Designing an antibody Fv against an HTH cro/C1-type domain

How does an antibody grip a surface where a few nonpolar side chains lie among many charged ones? Covering the nonpolar atoms is generally favorable, but a charge taken out of water needs a partner. That is the problem posed by this site on an HTH cro/C1-type domain-containing protein from Bacillota.

Target: MANLNYPMLYIARKEKGDTQRKVAQKLGISPQRYQLKESGKAHFTLPEAKILSEMYGMSIDDLFSKNIKVGS

Starting Fv: VH: QVQLVQSGAEVKKPGASVKVSCKASGYTFTNYFNHWVRQAPGQGLEWMGYIFPAVGYTKYNEKFKGKATMTSDTSASTAYMELSSLRSDDTAVYYCARGTYDGMSLLYWGQGTTVTVSS VL: DIVMTQSPSTLSASVGDRVTITCKASQSVDYSVAWYQQKPGKAPKLLISDTKYLESGVPSRFSGSGSGTEFTLTISSLQPDDFATYFCQQYSGGQTTFGQGTKLEIK

Structure prediction before any mutation:
């Protein structure tokens, strides 16, 4: 079983065609810093989570769910 | 070395089904989208969809909904695509491809599986 | 679906020529365009991602440009190894589509 911290965020970003660089620019952080946050090695702030929620049209609860069971 | 090794060529009659496999090695299978792309003889590339093996999430090109079923076996690092109700115009080379971690460009490709549907 | 229209369908050129291949998208795809090379009997090879970023090992004579709806692949000095079919791909908005291909032939 994969150990994804934010699998729904990753899917949403990939499906929109956004690079980590593009999202990092929107959040005002470096691409390296974004990678740390997306992989769970650093935390998103609440303002950052709100921006991502708006970008991807998903509630924060759905977007940042840590243990997603898709279809099971 | 990243490798995607696909199952061998198939010859089928109309109405049958076929299941193509794509065995991955040289990377963490669950961290990347596995895409399927077909190419009919003398034609261009046609994206069919992908699976994200970490959670089993799939997305299909609308044209192939109901025709293609994409699955994976994470213990075997293998993606599968099953095509049902085959018709002669399903004759094509079917590729699996690994997307990049960050984008949706297709960096590594399998060798292709030729599926021939003839009466 | 976003349609990617390549031109020309076939291009004849000589070694040393500068060639360009164009893809037009039916709606804006920002910078989300990749380019592939395919030789007969082989899988496609990724050359360029995100409009202009060369993949590792791709010769610098290949370049990409564009934004929005119009994108070009340029080979600055054609080599014998470059005769192949080229495809663009867009990946904006959750679905991906390929252009119909451009066959680059030796003159």
């Amino acid at each position: 079983m994969a150990n994804l911290n934010y699998p729904m965020l990753y899917i949403a970003r990939k499906e929109k065609g956004d690079t980590q660089r593009k999202v990092a620019q929107k959040l005002g952080i470096s691409p390296q810093r974004y990678q740390l946050k997306e992989s769970g090695k650093a935390h998103f702030t609440l303002p950052e989570a709100k921006i991502l929620s708006e970008m991807y049209g998903m509630s924060i609860d759905d977007l940042f769910s840590k243990n997603i069971k898709v279809g099971s | 070395q990243v490798q995607l090794v696909q199952s061998g060529a198939e010859v089928k009659k109309p109405g049958a089904s076929v299941k193509v496999s794509c065995k991955a090695s040289g990377y963490t299978f669950t961290n990347y989208f596995n895409h399927w792309v077909r190419q009919a003889p003398g034609q261009g590339l046609e994206w069919m969809g992908y699976i994200f093996p970490a959670v089993g999430y799939t997305k299909y090109n609308e044209k192939f909904k109901g025709k293609a079923t994409m699955t994976s076996d994470t213990s075997a690092s293998t993606a599968y695509m099953e095509l049902s109700s085959l018709r002669s115009d399903d004759t094509a080379v079917y590729y699996c491809a690994r997307g990049t971690y960050d984008g949706m460009s297709l960096l590594y490709w399998g060798q292709g599986t030729t599926v021939t549907v003839s009466s | 679906d976003i349609v990617m229209t390549q031109s020309p369908s076939t291009l004849s050129a000589s070694v040393g020529d500068r060639v360009t291949i164009t893809c037009k998208a039916s709606q804006s795809v920002d910078y989300s365009v990749a380019w592939y090379q395919q030789k007969p009997g082989k899988a496609p090879k990724l050359l360029i991602s995100d409009t202009k970023y060369l993949e590792s090992g791709v010769p610098s004579r290949f370049s990409g440009s564009g934004s929005g709806t119009e994108f070009t692949l340029t080979i600055s000095s054609l080599q014998p190894d470059d005769f192949a079919t080229y495809f663009c791909q867009q990946y904006s908005g959750g679905q991906t589509t390929f252009g119909q291909g451009t066959k680059l032939e030796i003159k």

All structures and binding effects here are computed predictions, not measurements. Binder residues carry HC (heavy chain) or LC (light chain), and unprefixed residues belong to the target. Numbering is sequential along each chain.

At the start, HC Phe33 and HC Phe52 cover Tyr10 and Ile11 on a target helix, while the CDR-H3 backbone hydrogen-bonds to Tyr10, Arg13 and Lys14. Each mutant is made from, and compared with, the incumbent, the best design so far.

1. Q: Would you expect HC G103T to loosen this binder's hold on the target? A: No, the predicted hold tightens greatly, and this mutant becomes the incumbent. Glycine and threonine at this CDR-H3 position both hydrogen-bond to Lys14 through the backbone, and HC Tyr57 stops leaning on Glu15, so the contacts do not explain the gain. Perhaps the branched threonine steadies a loop that glycine leaves flexible.

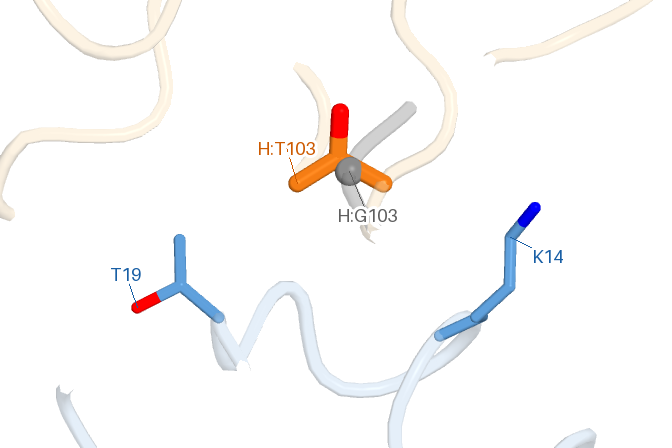
HC G103T, with the old residue gray, the new one orange, and target Lys14 and Thr19 blue. Here and below, any dashes link polar atoms that lie close in one sampled model; the text counts only contacts that most of the models share.

2. Q: Do HC F33H and HC Y101T leave binding intact? A: No, they severely impair predicted binding. In the incumbent, HC Phe33 in CDR-H1 lies against Tyr10, Ile11 and Lys14, and HC Tyr101 in CDR-H3 also covers Tyr10. The mutant cannot be placed reliably on the target. Less nonpolar cover around Tyr10 is a plausible cause, but neither mutation can be blamed alone.

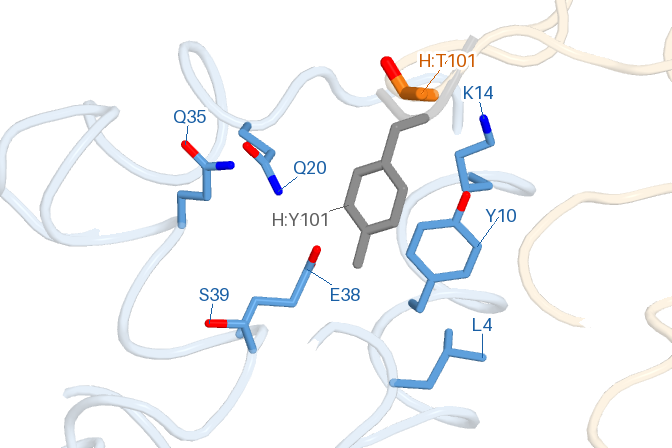
HC Y101T, with target residues including Leu4, Tyr10 and Gln20.

3. Q: Our budget covers only mutants that improve binding. Does HC F33Q qualify? A: It doesn't; predicted binding goes down. Glutamine keeps contact with Lys14 and adds a hydrogen bond to it, but gives up the ring's contacts with Tyr10 and Ile11. The new bond, which must compete with water, apparently cannot repay the lost packing.

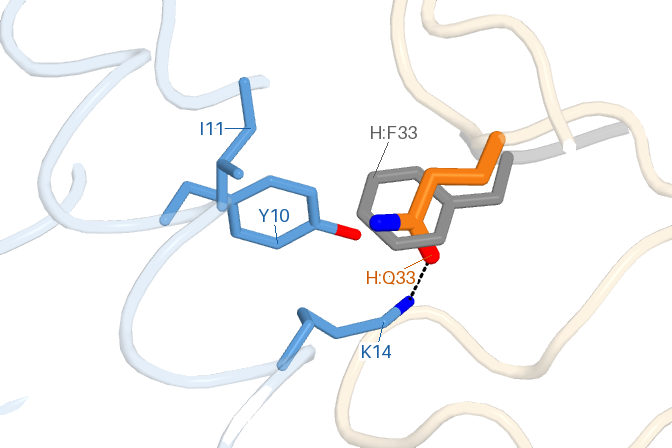
HC F33Q beside target Tyr10, Ile11 and Lys14.

4. Q: Would swapping the incumbent for the HC A54L, HC Y57T mutant improve our hit? A: No, it is predicted to be a lateral change, so the incumbent stays. In CDR-H2, leucine rests against Leu4, which alanine only grazes, and threonine preserves the tyrosine's contact with Ile11. HC Tyr101 also reaches Leu4. Both mutations may be neutral, or their effects may cancel.

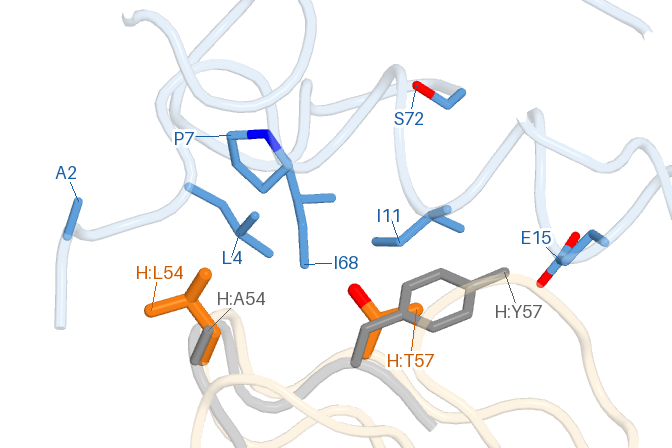
HC Y57T and HC A54L, with target residues including Leu4, Ile11 and Glu15.

5. Q: Would you expect HC F33Y to loosen the hold? A: Yes, the modelled hold loosens. Tyrosine hydrogen-bonds to Glu15 and lies against it and Lys14, leaving Tyr10 and Ile11. Among other shifts, HC Phe52 loses Leu4 and HC Val55 loses Pro7. Satisfying the added hydroxyl may draw the ring off the nonpolar patch; as with glutamine, an extra hydrogen bond is no guarantee of a gain.

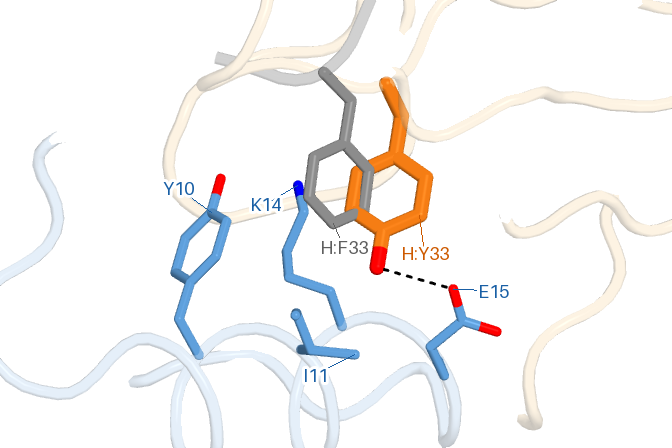
HC F33Y beside target Tyr10, Ile11, Lys14 and Glu15.

6. Q: Do HC Y101L and LC D50T leave binding intact? A: No, computed binding suffers badly. Leucine keeps the backbone hydrogen bond to Tyr10 and adds one to Lys14, but loses the ring's packing against Tyr10. In CDR-L2, LC Asp50 only brushes Thr19, and threonine makes no lasting contact. The missing ring seems the likelier cause, although the pair does not isolate it.

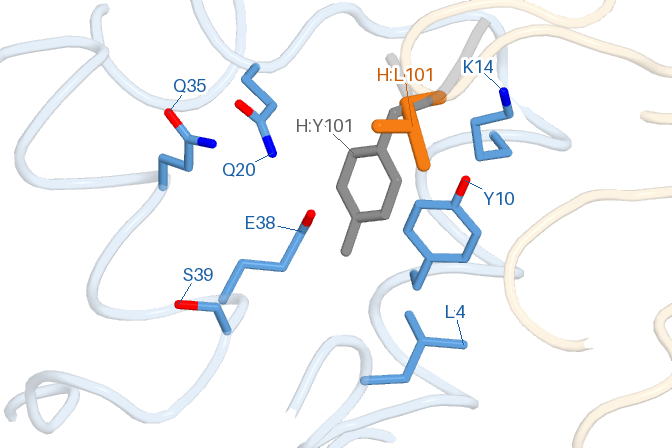
HC Y101L, with target residues including Tyr10, Lys14 and Gln20.

7. Q: If we can pay only for better binding, does HC N34I with HC Y101G qualify? A: It doesn't; predicted binding falls steeply, and no dependable bound arrangement emerges. Glycine removes the side chain covering Tyr10 and probably makes CDR-H3 floppier. HC Asn34 in CDR-H1 has no stable contact with the target, but replacing it could disturb the loops from within.

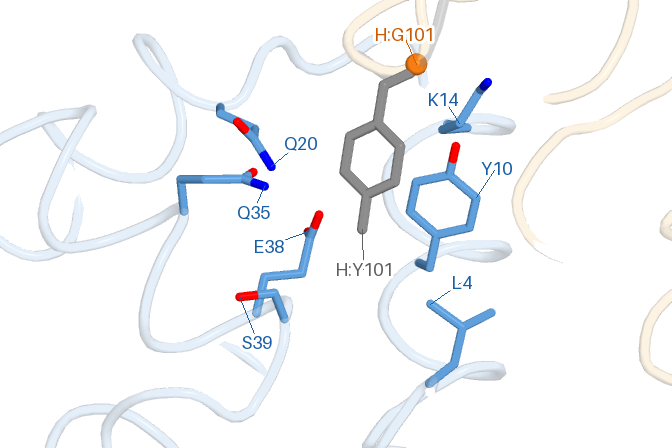
HC Y101G laid onto the incumbent's pose, with target residues including Leu4, Tyr10 and Lys14.

8. Q: Would trading the incumbent for HC G56I with HC Y101H improve our hit? A: No, the prediction is a setback. Histidine retains the backbone bond to Tyr10, but its smaller, more polar ring does not reproduce the packing. HC position 56 in CDR-H2 engages nothing on the target before or after, though isoleucine might strain a turn suited to glycine.

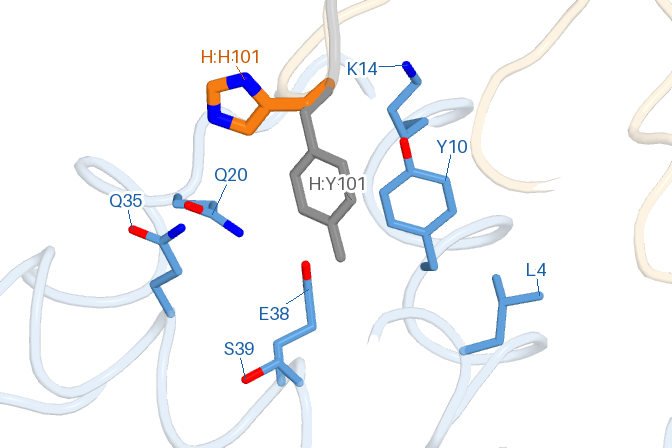
HC Y101H, with target residues including Leu4, Tyr10 and Gln20.

9. Q: Would you expect HC A54L with LC G93N to loosen the hold? A: No, the predicted hold tightens, and both mutations join the incumbent. Leucine again fills out the contact with Leu4. In CDR-L3, the backbone hydrogen bond from LC position 93 moves from the backbone of Lys16 to that of Glu15. HC Lys59 gains a salt bridge to Glu15, and HC Phe52 reaches Pro7. Since the same leucine brings no net gain in mutant 4, its companion mutation seems to matter.

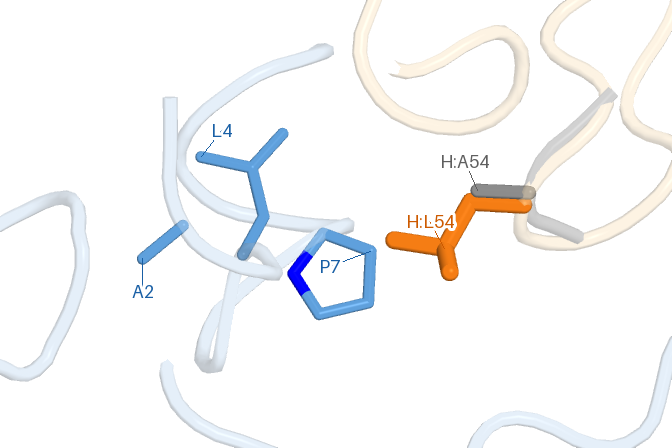
HC A54L beside target Ala2, Leu4 and Pro7.

10. Q: Do HC T28V and HC N31F, both in CDR-H1, leave binding intact? A: No, they impair it in the model. Phenylalanine spreads over Ala2, Asn3 and Leu4 but cannot make the hydrogen bond from HC Asn31 to the Ala2 backbone. Valine loses the threonine's faint touch on Met1. The target's N-terminal loop may value a polar partner above extra nonpolar cover.

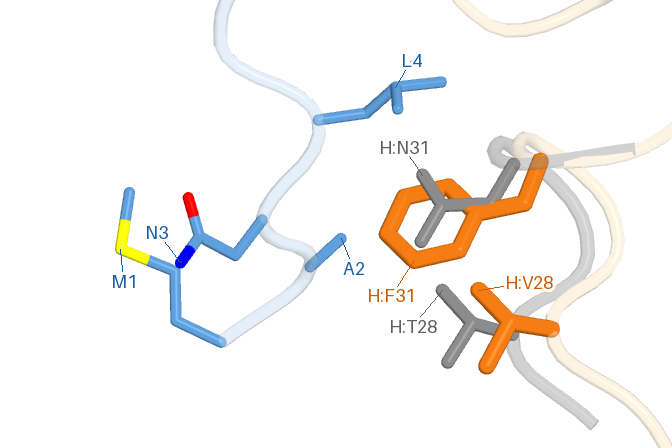
HC N31F and HC T28V beside target Met1, Ala2, Asn3 and Leu4.

11. Q: Only improved binders make our budget. Does HC N31V with HC Y57W qualify? A: It doesn't; computed binding drops. Valine touches Ala2 and Leu4, but the bond to the Ala2 backbone is again missing. Tryptophan extends the tyrosine's Ile11 contact to Met8 and Ile68, while HC Phe52 loses Pro7. Either the lost bond or the bulkier ring could be responsible.

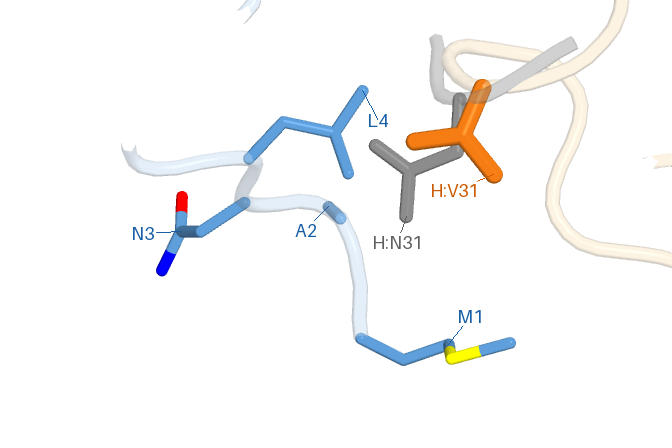
HC N31V beside target Met1, Ala2, Asn3 and Leu4.

12. Q: Would swapping the incumbent for HC G99D with LC G94P improve our hit? A: Yes, it is a predicted improvement, and both are carried forward. HC Asp99 in CDR-H3 forms a salt bridge with Lys14, where glycine makes no lasting contact. LC Pro94 in CDR-L3 trades a backbone hydrogen bond with Glu15 for packing against it, and LC Asp50 now pairs with Arg21. Charge pairing and a stiffer loop may both contribute.

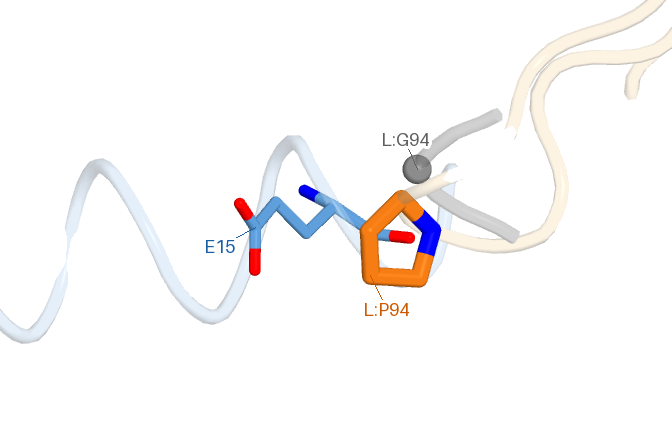
LC G94P beside target Glu15.

13. Q: Would you expect HC F33L with HC Y50N to loosen the hold? A: No, the predicted hold is about unchanged, and the incumbent stays. Leucine merely grazes Lys14, giving up Tyr10 and Ile11, and asparagine in CDR-H2 drops the tyrosine's hydrogen bond and packing with Glu15. New hydrogen bonds from HC Thr30 to Asn3 and from HC Asn31 to the Leu4 backbone may compensate. Unlike the earlier replacements at HC position 33, leucine also adds no polar group.

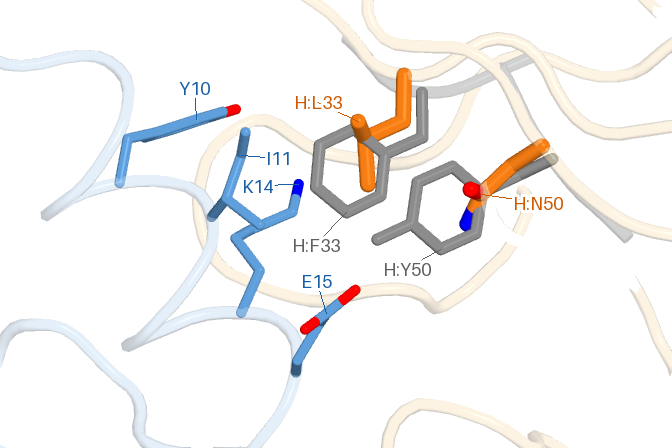
HC F33L and HC Y50N beside target Tyr10, Ile11, Lys14 and Glu15.

14. Q: Does LC Y53K leave binding intact? A: Yes, predicted binding is essentially untouched, and the mutation is not kept. This CDR-L2 tyrosine only skims Arg21, and lysine finds no stable partner. The salt bridge from LC Asp50 to Arg21 disappears too, suggesting that this edge of the interface contributes little.

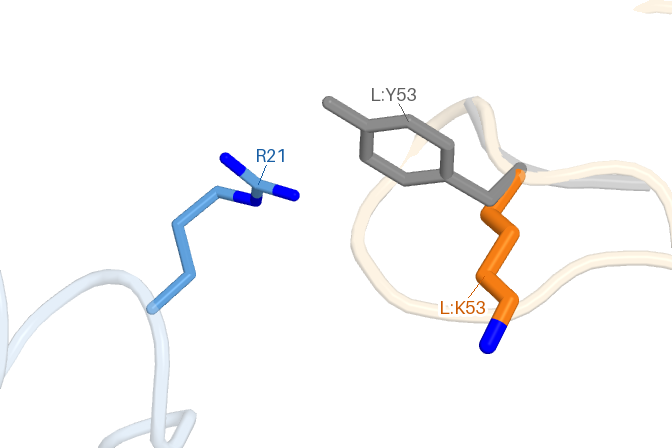
LC Y53K beside target Arg21.

15. Q: With funds only for stronger binders, does HC M104W qualify? A: It doesn't; modelled binding goes down. Methionine in CDR-H3 lies against Lys14; tryptophan does too, while also bonding to its backbone and touching Glu15. However, HC Tyr101 loses Arg13 and Gln20, and HC Asn31 shifts from Tyr10 toward Asn3 and Leu4. The large indole may win local contacts by displacing its neighbors.

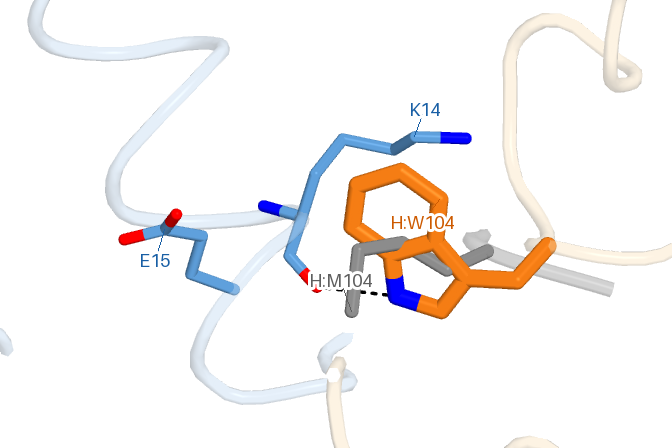
HC M104W beside target Lys14 and Glu15.

16. Q: Would replacing the incumbent with the LC S92V mutant improve our hit? A: No, the computed result is a sideways move. Serine and valine in CDR-L3 both sit just within reach of Glu15, Lys16 and Gly17. A more hydrophobic side chain presumably earns little where it has so little to cover.

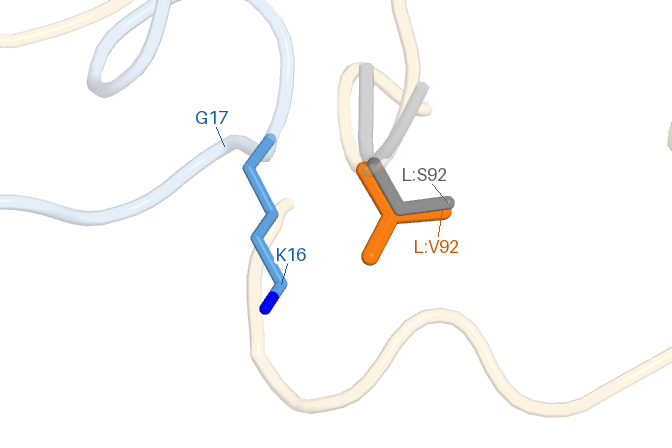
LC S92V beside target Lys16 and Gly17.

17. Q: Would you expect HC D102Q to loosen the hold? A: No, the predicted hold is much the same, so the incumbent remains. This CDR-H3 position loses its salt bridge with Arg13 and its contact with Thr19. Glutamine still bonds through its own backbone to Arg13, keeps the bond to the Gln20 backbone, and adds packing and a hydrogen bond with Gln20. Neutral polar contacts can apparently stand in for the charge.

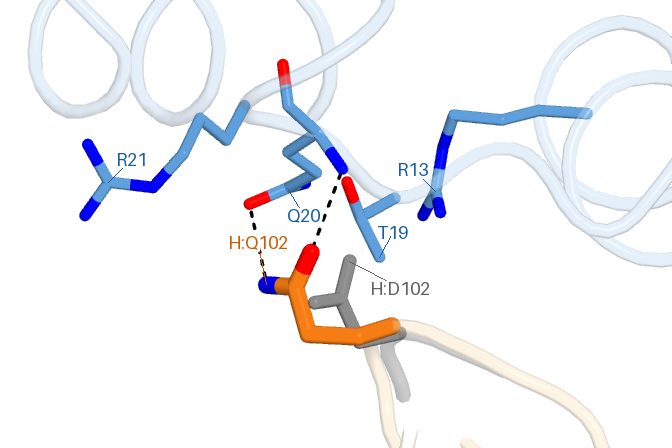
HC D102Q beside target Arg13, Thr19, Gln20 and Arg21.

18. Q: Do HC D102Y and LC D50Y leave binding intact? A: No, predicted binding is greatly impaired. HC Tyr102 keeps only its backbone bond to Arg13, and LC Tyr50 rests on Thr19 instead of pairing with Arg21. Mutant 17 loses both salt bridges without evident cost, so the likelier causes are the lost bond to the Gln20 backbone or crowding by the two rings.

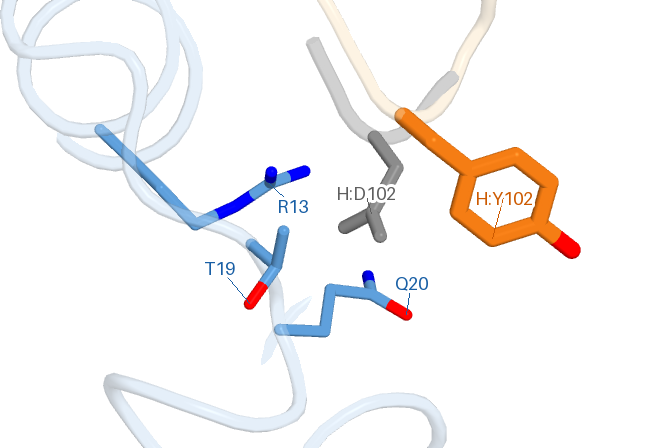
HC D102Y beside target Arg13, Thr19 and Gln20.

The best design overall is mutant 12, which carries HC A54L, HC G99D, HC G103T, LC G93N and LC G94P. It is predicted to bind far better than the start, and its interface is modelled with confidence.

Final Fv: VH: QVQLVQSGAEVKKPGASVKVSCKASGYTFTNYFNHWVRQAPGQGLEWMGYIFPLVGYTKYNEKFKGKATMTSDTSASTAYMELSSLRSDDTAVYYCARDTYDTMSLLYWGQGTTVTVSS VL: DIVMTQSPSTLSASVGDRVTITCKASQSVDYSVAWYQQKPGKAPKLLISDTKYLESGVPSRFSGSGSGTEFTLTISSLQPDDFATYFCQQYSNPQTTFGQGTKLEIK

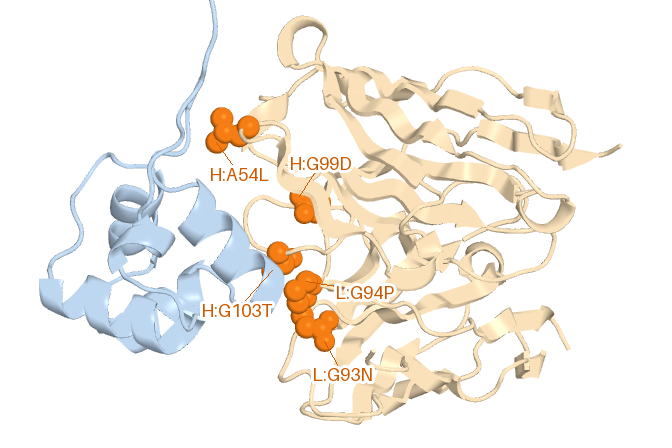
The whole final complex, with the target pale blue, the binder pale orange, and side chains that differ from the start as orange spheres.

What, then, does this target want from a binder? Over Leu4, Pro7, Tyr10 and Ile11, the predictions favor hydrophobic cover, supplied by HC Phe33, HC Phe52, HC Leu54 and HC Tyr101. HC position 33 does best when nonpolar. Every mutant lacking HC Tyr101 fares worse, as do both lacking HC Asn31 and its bond to the Ala2 backbone, though each carries a second mutation.

Along the charged stretch, the predictions favor an acid at HC position 99 for Lys14, a lysine at HC position 59 for Glu15, and aspartate or glutamine at HC position 102 for the Gln20 backbone. They also favor replacing certain CDR3 glycines. HC Thr103 has the clearest support, whereas HC Asp99, LC Asn93 and LC Pro94 are seen only in paired mutations.

The changes tried at LC positions 53 and 92 make little predicted difference. The predictions argue against polar groups at HC position 33, tryptophan at HC position 104, and tyrosines together at HC position 102 and LC position 50. A new contact here has to be weighed against the ones it displaces.